How does an antibody grip a surface where greasy side chains sit among exposed backbone groups and acids? The former favor burial, while the latter need polar partners once water is displaced. The site in question belongs to an FeS cluster biogenesis domain-containing protein and spans a loop, neighboring strands and a helix.

Target sequence: MNIRITDEAKAAIHRLEREDKKVIRIRGTMTNSCSIFVDVDLIWDTYNADDVVYEDEHLIVQMDSFTKDYTGDTLKLDYKTTGFSITTPSETLVYGLSIKK

Starting antibody Fv: VH: QVQLVQSGAEVKETGESLNISCKVSGNTKAVFFVSWVRQMPGNGLEWMGRILPQRSDTNYRPSFQGHVTISADKSTSTAYLQWRSLKASDTAMYYCARYVLFSMRGTPPDEVTTIWGQGTMVTVSS VL: EIVMTQSPLTLPVTPGAPASISCRSSQSLLLNDIYNVLDWYLQKPGQSPQLLIYLASNRASGVPDRFSGSGSGTDFTLKISRVEAEDVGVYYCMQTLEHYDFGQGTRLEIK

Co-folded model of the target and the binder:
């Protein structure tokens, strides 16, 4: 898994008033077995060593196996005026996100 | 390029079992549905059910539940449609179709999202 | 089960003329107030179906721009601005909300 977190995204996360080392999850959810859609969001999470896809001094990003399979092996987490965005080389998965509780 | 290649035509008798296959090659996404669609002679298209091979999750049209089994082998990227006991009314063309999943709040993909196999003609004599 | 009703069932068209095919669903196909989950397919004689339009209005790659889709909720339309001989075949709408119901098909003919 190759995940790039832009300086804009890191800065936006660091501005949030929370603990020094932050844990977030990129979460992909299917609403039912017939749905052709995956809902992709960002949530605050607790540490799970099996799901870590990125770590630095102040940030851990986590994804489960379904979400990793869905997004593919290359992912970018960015921050724009509209909020966080998540992209792959071929598509925008989501834009205008905030990190949910 | 994504291609769906189905197994060859079948001529069977009532009561026999059958397994037909659909191999998905060239796919760039690991998560996709494979559907099976029946077309009886001179008739329209009828969705039978689908599988998500990544999780082996199936969903059937209720009228086909229990009559057919849909399965997949993730390692070979192959989906299957199986009958334990064929009926004369099973005579039809059977298509597989691969459908990619969309991100709910993303931009729509700019590529072809549904690709069909060439079809497998199944003839069941009584 | 979502009943998908197409009209007309047979559509004879003069070459170069426009064509319009209607698809009505028994319940709304609008998902999460964002997507109308309706596709259009063409099955040319002796061939597998091919995707023309997805999510009501998005043209699939390689499909000529004379094809367009529109509609929302329960009422959808496929239009061909100028019919060509290669457009002959059966057109199907299909919902992808649940159990993926097809319309009965519309057979387009050159007269």
């Amino acid at each position: 898994m190759n995940i790039r977190i832009t300086d804009e995204a890191k800065a936006a996360i660091h501005r949030l008033e929370r603990e020094d080392k932050k844990v977030i999850r990129i979460r992909g959810t299917m609403t039912n077995s017939c749905s052709i859609f995956v809902d992709v969001d960002l949530i605050w999470d607790t540490y799970n060593a099996d799901d870590v896809v990125y770590e630095d001094e102040h940030l851990i990003v986590q994804m489960d196996s379904f979400t990793k399979d869905y997004t593919g092996d290359t992912l970018k987490l960015d921050y724009k005026t509209t909020g966080f965005s998540i992209t792959t080389p071929s598509e925008t998965l989501v834009y205008g996100l905030s990190i949910k509780k | 390029q994504v291609q769906l290649v189905q197994s060859g035509a079948e001529v069977k008798e009532t009561g026999e079992s059958l397994n037909i296959s659909c191999k998905v090659s060239g796919n760039t996404k690991a998560v996709f549905f494979v559907s099976w669609v029946r077309q009886m002679p001179g008739n329209g298209l009828e969705w039978m059910g689908r599988i998500l091979p990544q999780r082996s999750d199936t969903n059937y049209r209720p009228s086909f539940q229990g009559h057919v089994t849909i399965s997949a082998d993730k390692s070979t990227s192959t989906a299957y449609l199986q009958w334990r006991s064929l009926k004369a009314s099973d005579t039809a063309m059977y298509y597989c179709a691969r459908y990619v999943l969309f991100s709910m709040r993303g931009t729509p993909p700019d590529e072809v999202t549904t690709i069909w196999g060439q079809g497998t003609m199944v003839t069941v004599s009584s | 089960e979502i009943v998908m009703t197409q009209s007309p069932l047979t559509l004879p068209v003069t070459p170069g003329a426009p064509a319009s095919i209607s698809c009505r669903s028994s319940q709304s196909l609008l998902l999460n107030d964002i997507y109308n989950v309706l596709d259009w397919y063409l099955q040319k004689p002796g061939q597998s179906p091919q995707l023309l339009i997805y999510l009501a209005s998005n043209r699939a790659s390689g499909v000529p721009d004379r094809f367009s889709g529109s509609g929302s909720g329960t009422d959808f339309t496929l239009k061909i601005s100028r019919v060509e001989a290669e457009d002959v075949g059966v057109y199907y709408c299909m919902q992808t909300l649940e159990h993926y119901d097809f319309g009965q098909g519309t057979r387009l003919e050159i007269k």

All structures and binding verdicts here are computed, and none has been checked by experiment. HC and LC mark the antibody's heavy and light chains, each numbered sequentially. Every variant is built on and compared with the incumbent, the best design so far.

What happens with HC R55S, L101I and R105K? HC R55 rests on target F66, HC L101 touches target M30, I36 and V38, and HC R105 forms a salt bridge with target D39.

Prediction: The variant underperforms in silico. Isoleucine keeps the leucine's contacts and adds target F37, but serine has no lasting partner and lysine retains only target V94. The lost salt bridge suggests that positive charge alone cannot replace arginine's reach and geometry, though any of the replacements could contribute.

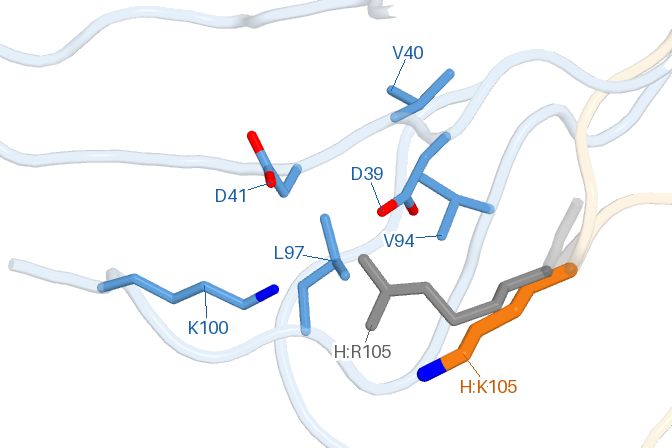
HC R105K near target D39, V40 and V94, with the old side chain gray, the new one orange and target residues blue. These views use one predicted model apiece and draw its polar contacts as dashes; a bond that most other predictions lack is treated as absent in the text.

How about HC Y99L and M104K with LC H99Y? HC Y99 touches target I36, HC M104 lies against target F37 and D39, and LC H99 grazes target C34.

Prediction: Binding is sharply reduced, and no reliable bound arrangement emerges. Burying lysine's charge beside an aromatic ring may be costly, but there are no dependable contacts to test that idea.

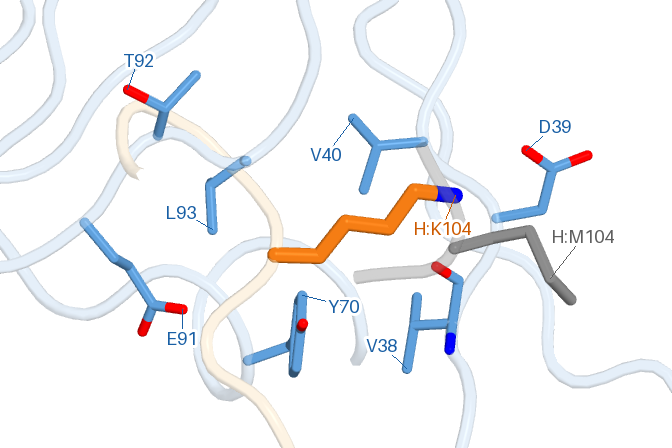
HC M104K, overlaid on the incumbent's pose, near target V38, D39 and Y70.

What do HC L52E, R55H and R105N do? The original residues contact target M30, F66 and D39, respectively.

Prediction: Together they weaken binding. Histidine keeps target F66 and hydrogen-bonds to target D69, but glutamate leaves M30 and asparagine only skims D39. Giving up both a hydrophobic contact and a salt bridge probably outweighs the new bond.

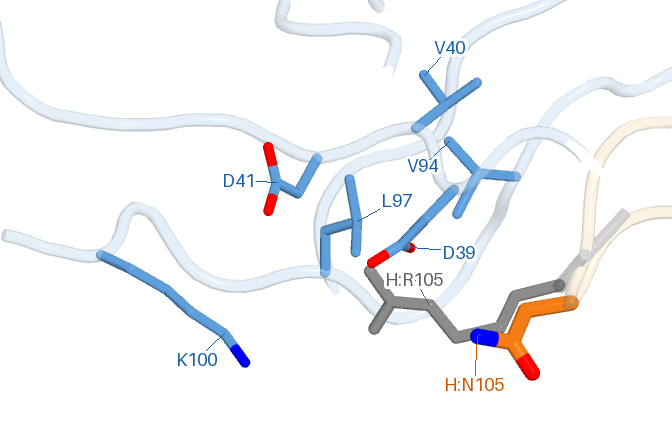
HC R105N beside target D39, V40 and V94.

What if the only replacement is HC Y99R, where tyrosine meets target I36?

Prediction: Binding is improved, and this variant becomes the incumbent. Arginine also lies against target I36, plausibly using its hydrocarbon stem. No new interaction appears, so the contacts leave the gain unexplained.

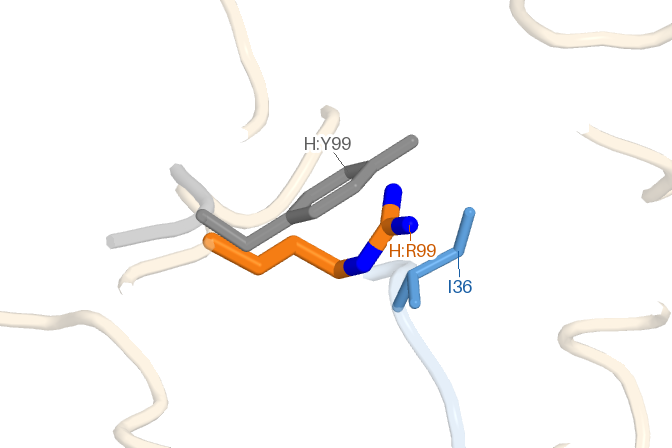
HC Y99R next to target I36.

How does the new incumbent respond to HC R99N, F102N and S103G? HC R99 touches target I36. HC F102 covers target I36 and F37 while pairing backbones with I36 and V38, and HC S103 hydrogen-bonds to target Y70 and touches L93.

Prediction: The variant underperforms badly in silico. The backbone bonds survive, and HC N102 adds a hydrogen bond to target I36 but stops packing against it. Glycine loses the serine's side-chain contacts. Backbone pairing seems to need nonpolar cover around it, although the change at HC 99 may also matter.

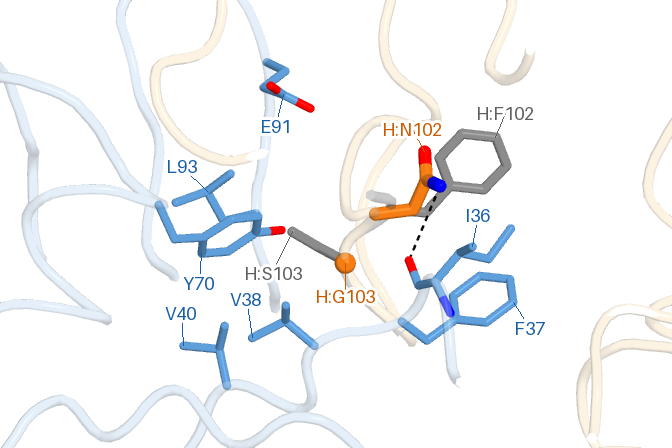
HC F102N and S103G among target I36, F37, V38, Y70 and L93.

What comes of HC F33H, L101D and G106F? HC F33 and L101 both contact target M30, with the leucine also reaching I36 and V38. HC G106 pairs its backbone with target L93.

Prediction: Binding drops steeply, and the complex cannot be placed with confidence. Aspartate in a greasy patch is one suspect, and a bulky ring where glycine approaches a strand is another.

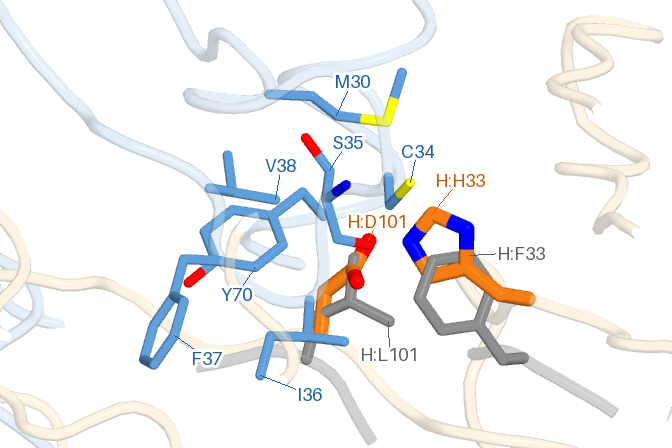
HC L101D and F33H near target M30, I36 and V38.

What is the effect of LC L55Y alone, at a leucine that touches target F37?

Prediction: This replacement greatly weakens binding. Tyrosine reaches both target I36 and F37, yet HC S103 and T107 lose hydrogen bonds to target Y70 and T92, while S103 gains one to L93. The larger ring may nudge the neighboring HC loop out of position.

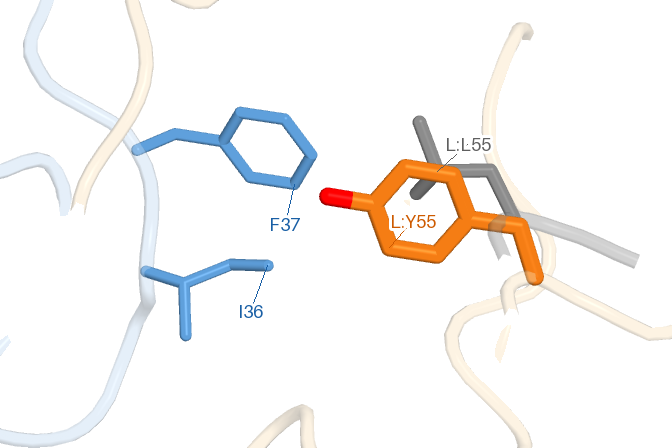
LC L55Y beside target I36 and F37.

Where do HC R50T and M104F with LC L55I lead? HC R50 hydrogen-bonds to the backbone of target S33, and the other two flank target F37.

Prediction: Binding is reduced. Both new hydrophobic residues keep target F37, but phenylalanine loses the methionine's contact with target D39. Threonine makes no persistent contact, probably because it is too short to reach the target's loop.

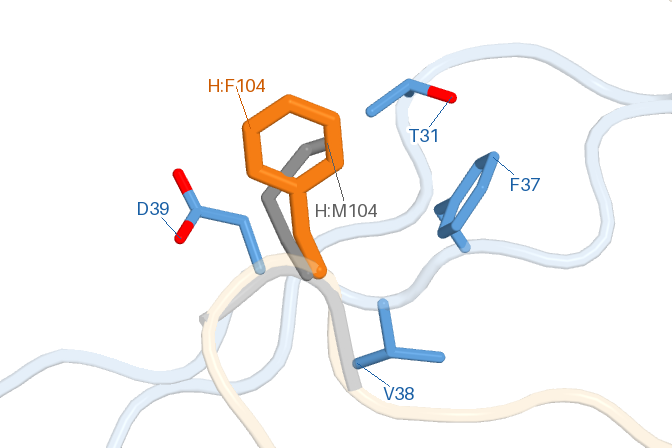
HC M104F near target F37, V38 and D39.

What about HC R50Q and L52F with LC Y100V? HC R50 and LC Y100 hydrogen-bond to the target backbone at S33 and C34, respectively, while HC L52 touches target M30.

Prediction: In silico, the variant underperforms by a wide margin. Phenylalanine adds target F66, but glutamine merely brushes the loop and valine disengages. Losing the polar hold on that loop is a likely cost.

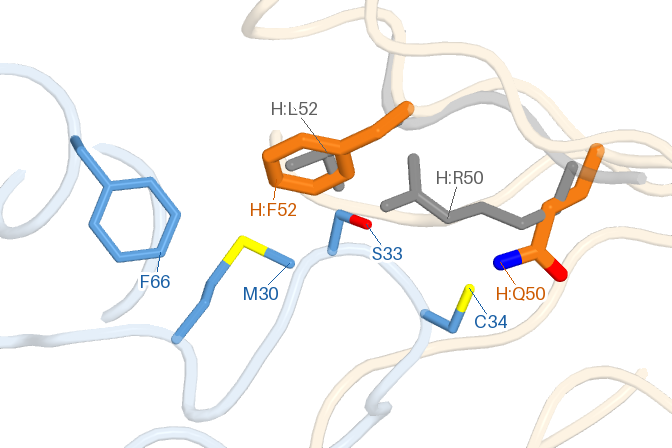
HC L52F and R50Q with target M30, S33, C34 and F66.

Does LC E98S make a difference, given that the glutamate only grazes target C34?

Prediction: Binding is essentially unchanged, so the incumbent stays. Serine is equally peripheral, suggesting that this charge contributes little.

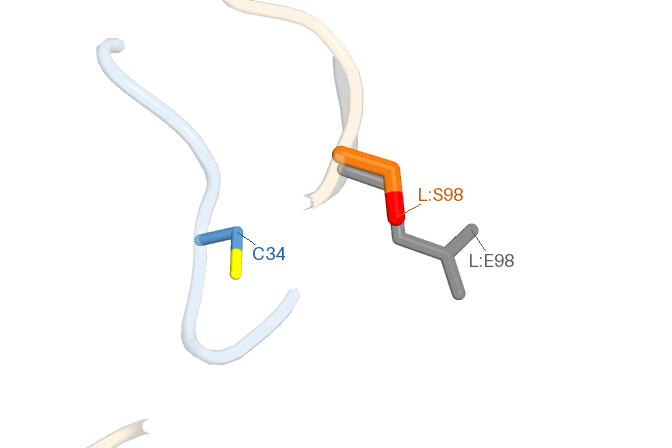
LC E98S near target C34.

What follows from HC L101I and R105A with LC Y100L? The old residues supply, in order, packing against target M30, I36 and V38, the salt bridge to target D39, and the hydrogen bond to target C34.

Prediction: Binding is much reduced. Isoleucine trades target M30 for F37 and Y70, alanine touches only target V94, and leucine has no stable contact. Nonpolar side chains cannot replace the missing polar interactions, which probably accounts for much of the decline.

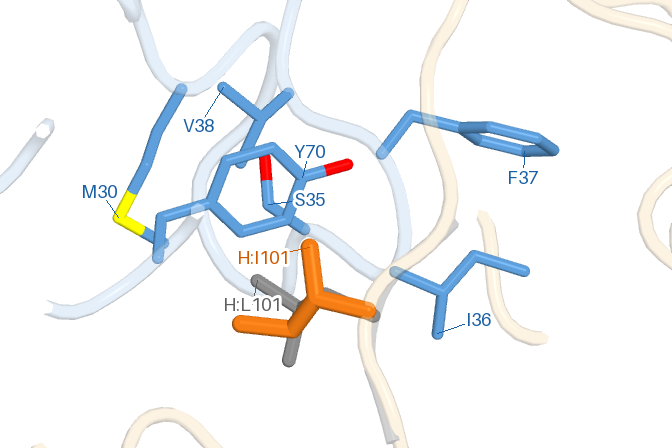
HC L101I among target M30, I36, F37, V38 and Y70.

How do HC F33I, F102L and M104L fare? HC F33 touches target M30, C34 and S35, while HC F102 and M104 contact target F37 and pair backbones with V38.

Prediction: The variant is about level with the incumbent in silico and is not kept. Both leucines preserve the backbone pairing and the contact with target F37, whereas isoleucine just skims target S35. These replacements may each be neutral, or gains and losses may cancel.

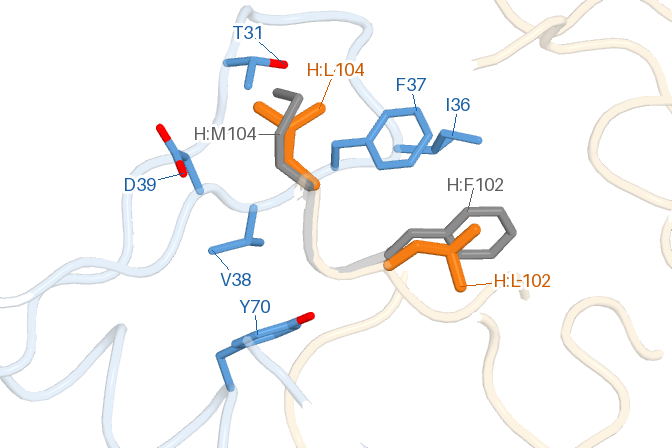
HC F102L and M104L around target I36, F37, V38 and D39.

What results from HC V31D, R50Y and S103W? HC V31 nestles against target F66, D69 and Y70, HC R50 bonds to target S33, and HC S103 sits by target Y70 and L93.

Prediction: The combination severely weakens binding, leaving no trustworthy pose. Aspartate could repel target D69, and tryptophan may not fit the serine's space, but both explanations are conjecture.

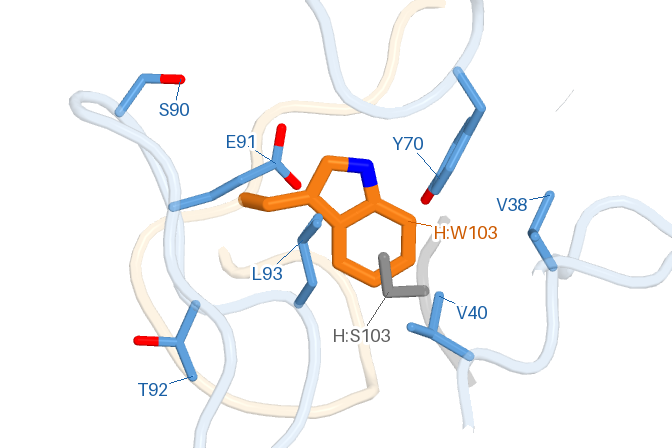
HC S103W, overlaid on the incumbent's pose, near target V38, Y70 and L93.

And HC S103R and R105A with LC V37R? The serine contacts target Y70 and L93, the arginine pairs with target D39, and the valine touches target F37.

Prediction: Binding is greatly reduced, and the model finds no convincing placement. Long, charged side chains may crowd these snug positions, while alanine cannot form the salt bridge.

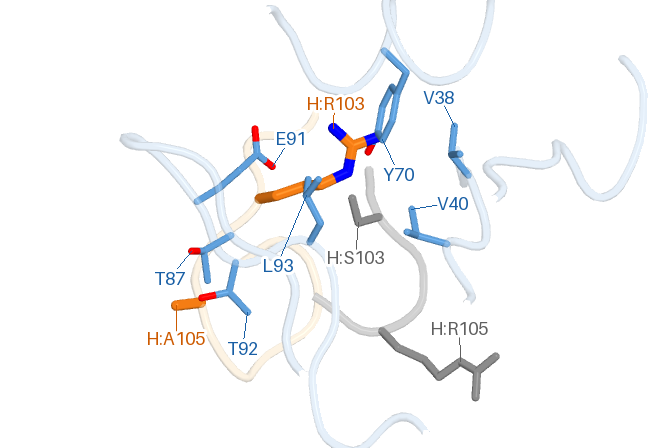
HC S103R and R105A, overlaid on the incumbent's pose, near target V40, Y70 and L93.

What happens when HC F102L and M104L accompany LC Y35H? All three original side chains contact target F37.

Prediction: This variant outperforms in silico and becomes the incumbent. Target F37 stays surrounded, the backbone pairing holds, and the HC S103 hydroxyl switches from target Y70 to the L93 backbone. That switch also occurs in losing variants, so it hardly explains the gain. Smaller neighbors may suit F37, but the earlier tie also included HC F33I, so credit cannot be assigned to the histidine or the leucines.

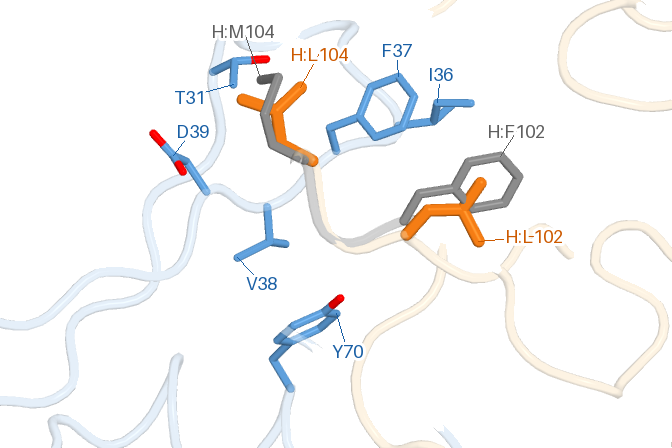
HC F102L and M104L beside target I36, F37 and V38.

What does LC T96S do at a threonine that rests against target I36?

Prediction: Binding is about the same, and the replacement is not adopted. Without the methyl group, contact with target I36 becomes faint. HC N59 and LC Y100 also lose their hydrogen bonds to target S33 and C34, so those bonds may be individually less important than they look.

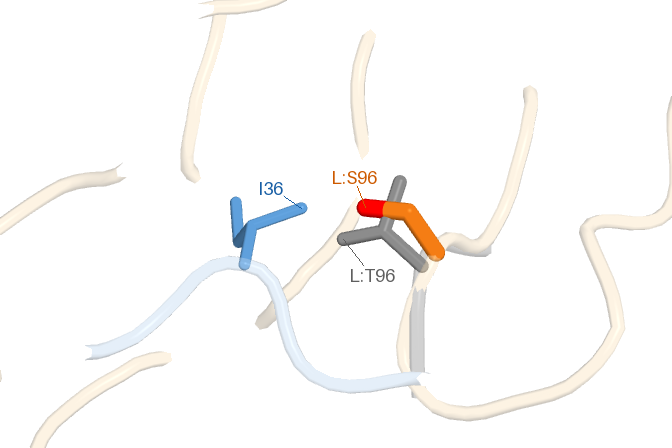
LC T96S next to target I36.

The best design overall carries HC Y99R, F102L and M104L plus LC Y35H. It is predicted to bind far better than the start, with a confidently modelled interface.

Final sequence: VH: QVQLVQSGAEVKETGESLNISCKVSGNTKAVFFVSWVRQMPGNGLEWMGRILPQRSDTNYRPSFQGHVTISADKSTSTAYLQWRSLKASDTAMYYCARRVLLSLRGTPPDEVTTIWGQGTMVTVSS VL: EIVMTQSPLTLPVTPGAPASISCRSSQSLLLNDIHNVLDWYLQKPGQSPQLLIYLASNRASGVPDRFSGSGSGTDFTLKISRVEAEDVGVYYCMQTLEHYDFGQGTRLEIK

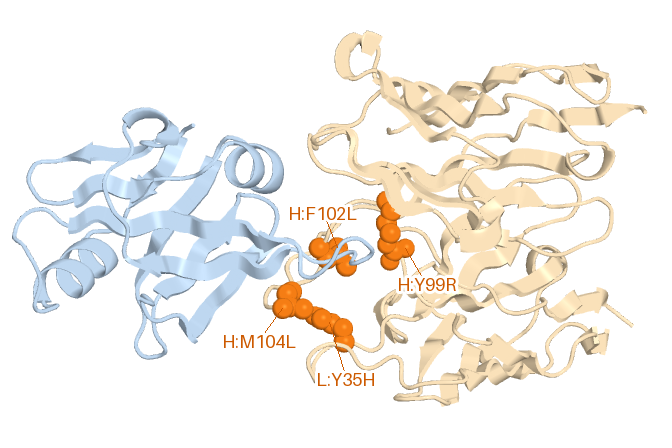
The final complex, with the target pale blue, the antibody pale orange and side chains that differ from the start as orange spheres.

So what does this target want? The predictions favor an HC loop that pairs its backbone with target I36 and V38 through HC 102 and 104, and with target T92 and L93 through HC 106 and 107. Around that pairing they favor leucines at HC 101, 102 and 104, serine at HC 103 and glycine at HC 106. Target F37 is best accommodated by moderately sized neighbors, including LC L31, H35, V37 and L55, while HC V31 and L52 provide nonpolar cover for target F66, Y70 and M30.

Arginine is favored over tyrosine at HC 99. It is also the preferred residue at HC 105, for target D39, and at HC 50, for the S33 backbone, although that evidence comes from combined replacements. HC K29 supplies a salt bridge to target E91 that no variant tests. The predictions argue most directly against tyrosine at LC 55 and, more tentatively, against bulk at HC 103 and 106, new charges at HC 31, 101 and 104, and aliphatic substitutes for LC Y100.